Q: An arginine on a strand of phosphatidylethanolamine-binding protein 1, from Pancrustacea, is modelled hydrogen-bonding to the backbone of a nanobody's CDR3 loop.

The target is: MPNIHWNPVVGNYYTLMMVDPDAPSRSDPKFREWRHWLVGNIPGSDASQGETLTAYAGSTPPKGTGLHRYVLLVYKQPGKLTFDEPTLSSTSGKGRGNFSAKKFAAKYKLDLIAGNFFQAQS

The starting nanobody is: QVQLQESGGGLVQAGGSLRLSCTYSGQYSTDYYLGWFRQAPGKERETVATINRFEPETQYADAVKGRFTISRDNAKDTVYLEMNSLKPEDTAVYYCASLDLLSEGGEFDNWGQGTQVTVSS

With each chain numbered sequentially, how do they meet?

A: That arginine is target R69, beside binder L101, L102 and S103. The binder's Y32 and F54 cover target residues L112 to F117, while its Y28 leans on a helix. All structures and binding effects here are computed, not measured.

Q: With that as the working design, what does L102W/E104W do?

A: It is predicted to impair binding. In CDR3, L102 nestles against target P21, E33 and V71, and E104 meets target P29. The mutant cannot be placed reliably, perhaps because two tryptophans crowd the loop.

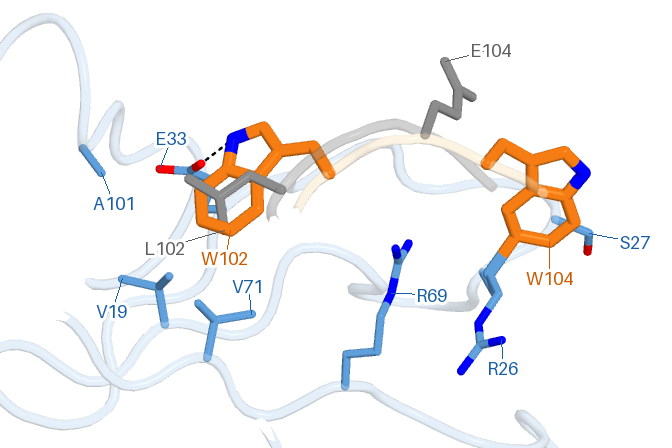
L102W/E104W is shown near target R26, E33 and V71, with old side chains gray, new ones orange and target residues blue. Only one of the repeated predictions is pictured each time, with dashes for its possible hydrogen bonds; only those that persist from model to model count as bonds in the text.

Q: What about R53M/S103M?

A: Predicted binding is weaker. R53 in CDR2 only grazes target L112, and S103 makes a backbone hydrogen bond to target R69. With no dependable mutant structure, these contacts leave the loss unexplained.

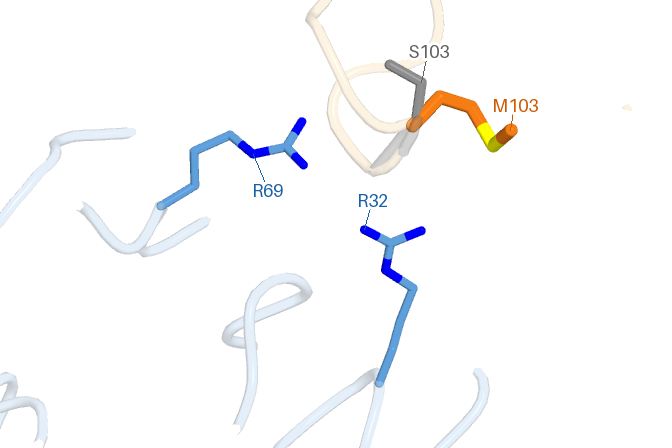
S103M is shown with target R32 and R69.

Q: And R53I/F54I?

A: The pair is computed to be unfavorable. The F54 ring lies along target L112 to G115. Branched isoleucine may cover that strand poorly, though the new arrangement is uncertain.

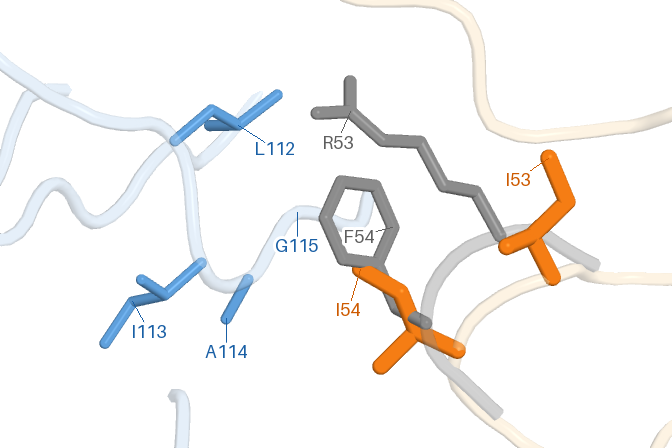
R53I/F54I appears beside target L112 to G115.

Q: How does Y32E/L101E fare?

A: Predicted affinity decreases. Y32 in CDR1 hydrogen-bonds to target N116, and both it and L101 touch target G115 and F117. No clear binding mode emerges, plausibly because burying carboxylates on this largely nonpolar patch is costly.

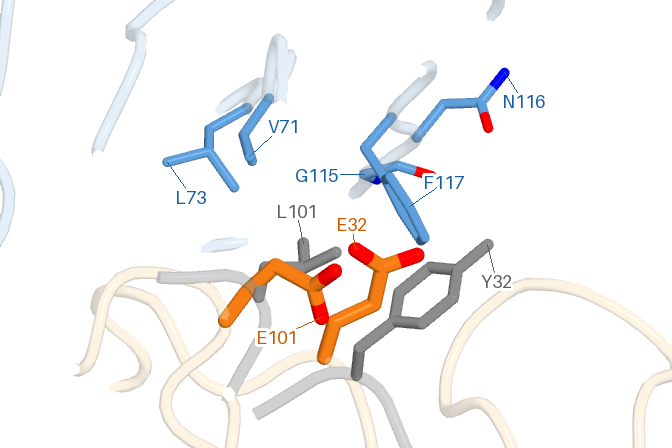
Y32E/L101E is drawn with target V71, N116 and F117.

Q: What happens with Y28W/F54L?

A: It is predicted to be neutral, so the working design stays. W28 gives up tyrosine's contacts with target A105, A106, K109 and L110, and L54 reaches only target L112 and I113. Binder Y32 packs less against target N116, but binder S29 gains target K102, which may partly compensate.

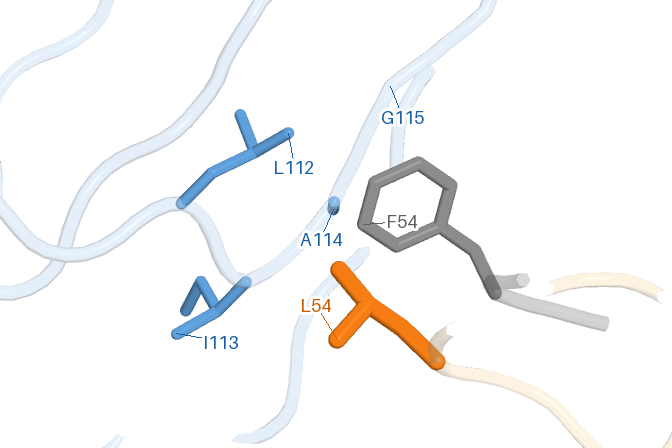
F54L is shown against target L112 to G115.

Q: And S29T/F54W?

A: This mutant is predicted to be deleterious. S29 in CDR1 merely brushes target L112, whereas F54 rests along that strand. Tryptophan may fit there less well, but the mutant's placement is unresolved.

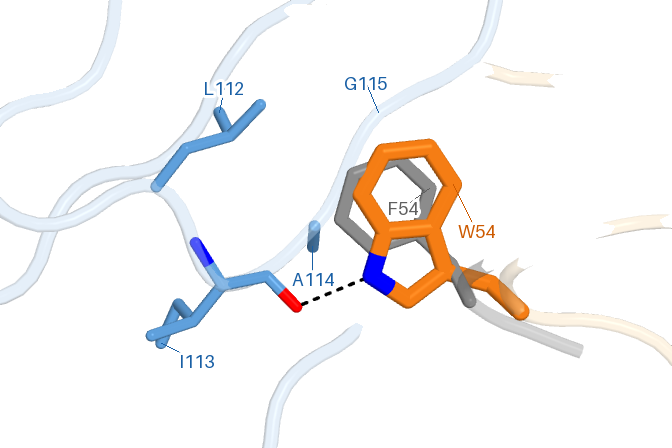
F54W appears with target L112 to G115.

Q: What does F54Y/L102I do?

A: Predicted binding weakens. One substitution adds a hydroxyl by the target strand, and the other moves a branch point near target P21 and V71. Either site may be sensitive to shape, although no trustworthy pose shows which.

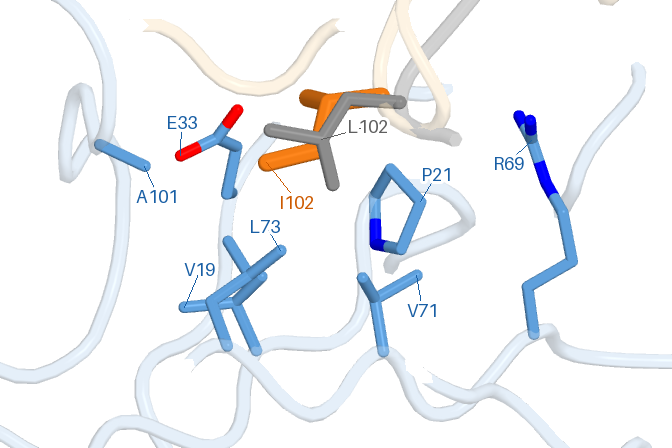
L102I is drawn among target P21, E33 and V71.

Q: How about S29Q/Y32W?

A: It is computed to be unfavorable, with no settled binding mode. Tryptophan enlarges the ring and lacks tyrosine's hydroxyl, possibly costing the hydrogen bond to target N116. Glutamine could also contribute.

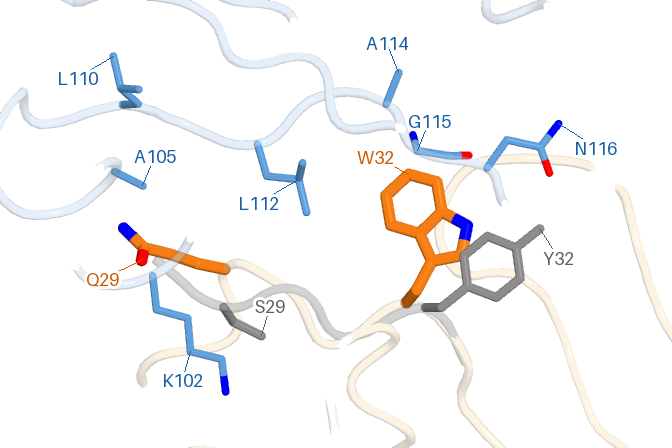
S29Q/Y32W is shown near target K102, L112 and N116.

Q: And R53Y/S103F?

A: Predicted affinity falls. Aromatic rings replace polar residues near target L112 and R69. Neither original side chain packs closely, and the mutant's contacts are uncertain, so the cause is unclear.

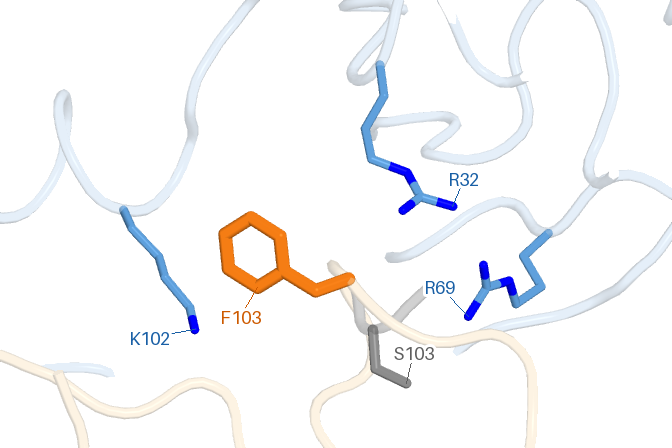
S103F appears with target R32, R69 and K102.

Q: What about E104H/G105F?

A: It is predicted to improve binding and becomes the working design. In CDR3, G105 hardly reaches target R69, but F105 sits against target R26, R69, F117 and Q119. H104 loses target P29 and only skims R69, while binder Y32 loses target G115. The new ring probably drives the gain, since aromatics stack well with arginine and phenylalanine, but the substitutions are not tested separately.

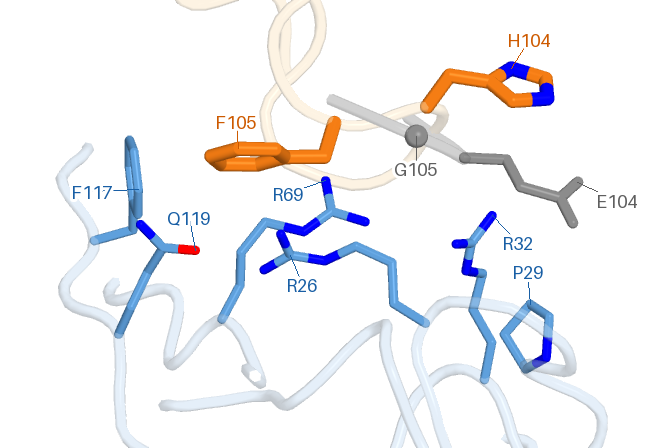
E104H/G105F is shown with target R26, P29, R69, F117 and Q119.

Q: From there, what does Y28F/E55W do?

A: Predicted binding is weaker. Y28 now spans target K102, A105, A106 and K109, whereas F28 keeps only the alanines. In CDR2, W55 touches target N116 and hydrogen-bonds to the G115 backbone, where E55 has no lasting contact. Binder Y32 and L102 gain target G115 and V19, respectively. However, Y32 loses its bond to target N116 and F105 loses target Q119, and the losses seem to outweigh the gains.

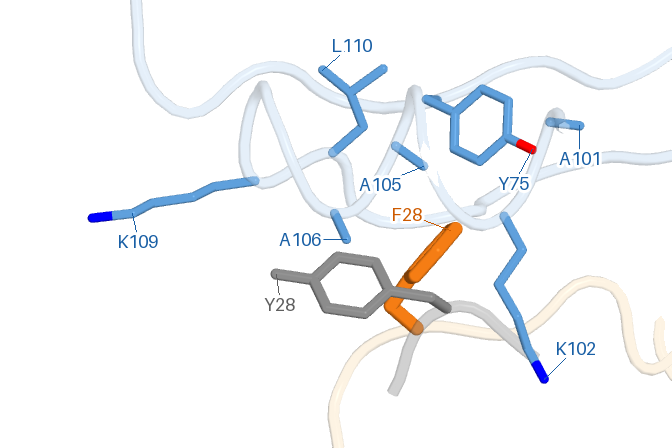
Y28F is drawn beside target K102, A105, A106 and K109.

Q: And F54T/S103A?

A: Predicted affinity decreases sharply, and the complex is poorly defined. Small, polar threonine probably cannot replace a ring covering target L112 to G115. Alanine could in principle keep the backbone bond to target R69.

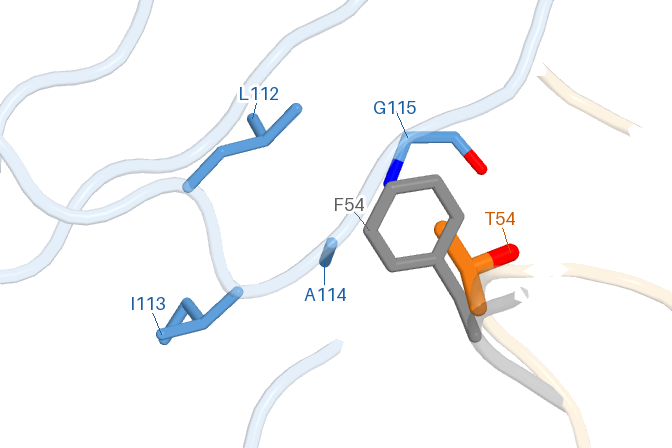
F54T, laid onto the earlier design's pose, is shown with target L112 to G115.

Q: How does R53F/F105W fare?

A: It is computed to be strongly unfavorable. Tryptophan may be too large for the space F105 occupies among target R26, R69, F117 and Q119. Without a reliable pose, losing binder R53 is an equally possible cause.

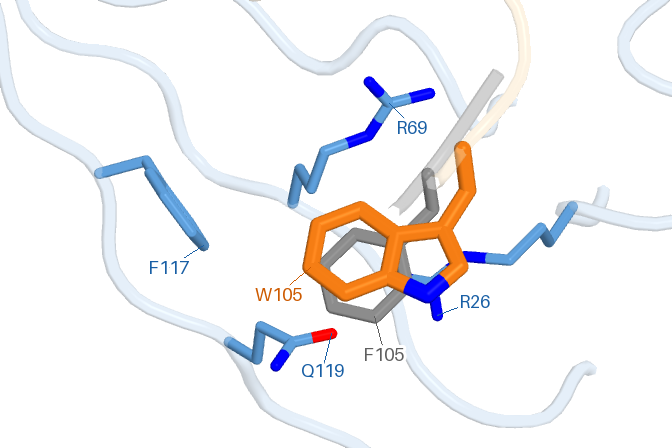
F105W appears among target R26, R69, F117 and Q119.

Q: What happens with Y33R/S103L?

A: The pair is predicted to be beneficial, and both substitutions join the working design. Position 33 in CDR1 makes no consistent target contact either way, and L103 keeps the backbone bond to target R69. Binder Y32 regains target G115, but the contacts otherwise explain little.

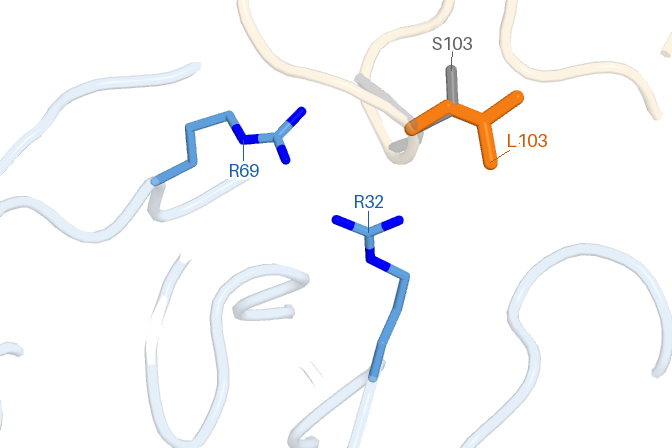
S103L is shown with target R32 and R69.

Q: And L102H/F105L?

A: Predicted binding is far weaker, with no credible placement. Histidine brings polarity to leucine's spot against target P21 and V71, while L105 lacks the flat ring that meets target R69 and F117. Both may matter.

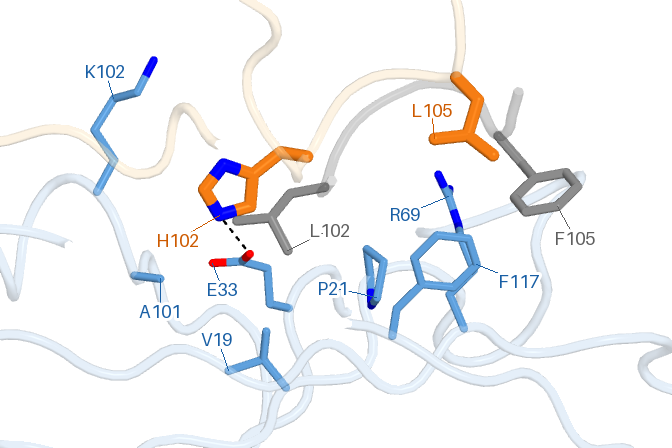
L102H/F105L is drawn with target P21, E33, R69 and F117.

Q: What does T30P/D31L do?

A: Predicted affinity increases, and this becomes the working design. In CDR1, T30 by now only grazes target L73, Y75 and L112, whereas P30 rests against L73. L31 lightly touches target L112, where D31 has no stable contact. Less polar side chains plausibly suit these leucines.

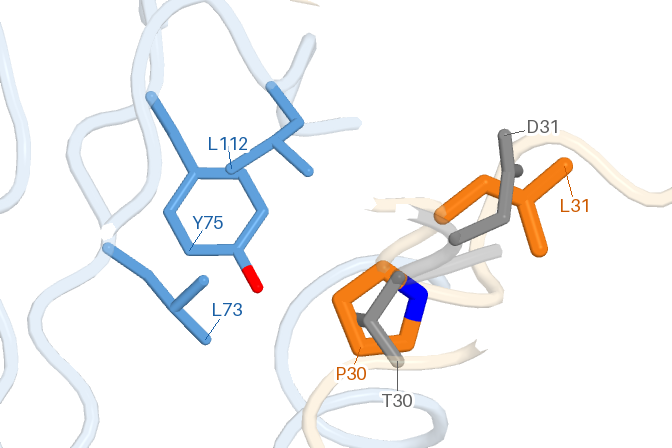
T30P/D31L appears beside target L73, Y75 and L112.

Q: How about S29A/R53V?

A: It is predicted to impair binding severely. S29 and R53 only brush target K102 and L112, respectively, and the mutant cannot be positioned with confidence. The contacts do not explain so large a loss.

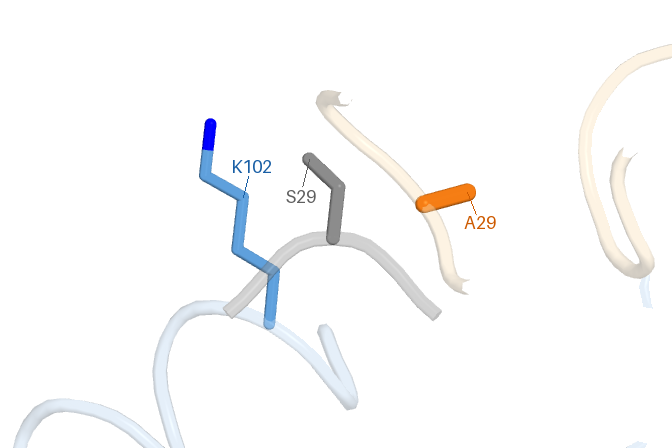
S29A is shown near target K102.

Q: And P30I/F54L?

A: This mutant is predicted to be strongly deleterious. I30 trades proline's packing on target L73 for glancing contacts, and L54 falls short of target G115. Binder Y28 loses target A105 and K109, and Y32 loses its bond to target N116, suggesting that CDR1 shifts.

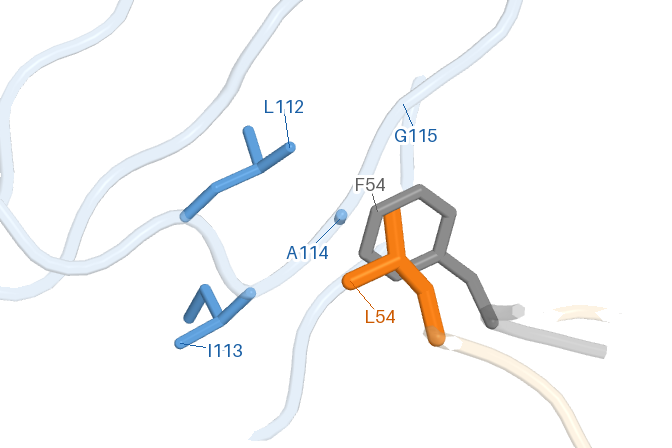
F54L is drawn along target L112 to G115.

Q: Which design is best overall?

A: The one carrying T30P/D31L/Y33R/S103L/E104H/G105F. Its predicted binding is far stronger than the starting nanobody's, with moderate confidence in the modelled interface.

Its sequence is: QVQLQESGGGLVQAGGSLRLSCTYSGQYSPLYRLGWFRQAPGKERETVATINRFEPETQYADAVKGRFTISRDNAKDTVYLEMNSLKPEDTAVYYCASLDLLLHFGEFDNWGQGTQVTVSS

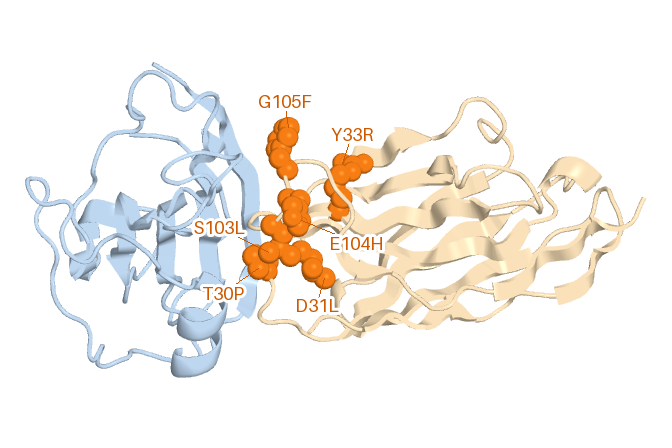
The final complex shows the target in pale blue, the binder in pale orange and the substituted side chains as orange spheres.

Q: What does this target want from a binder?

A: The predictions favor closely fitted aromatic and nonpolar side chains. In CDR1, that means tyrosine at 28 against the target helix, proline at 30 on target L73, and tyrosine at 32 bonding to target N116. In CDR2, phenylalanine at 54 covers the target strand, with leucine tolerated in only one pairing. In CDR3, they favor leucines at 101 and 102 around target V71, backbone bonds from 101 and 103 to target R69, and phenylalanine at 105 beside that arginine.

Because the substitutions come in pairs, individual preferences remain inferences. Still, the predictions argue against acidic residues at binder positions 32 and 101, against reshaping L102 or F105, and against replacing S29 or R53, however slight their contacts look.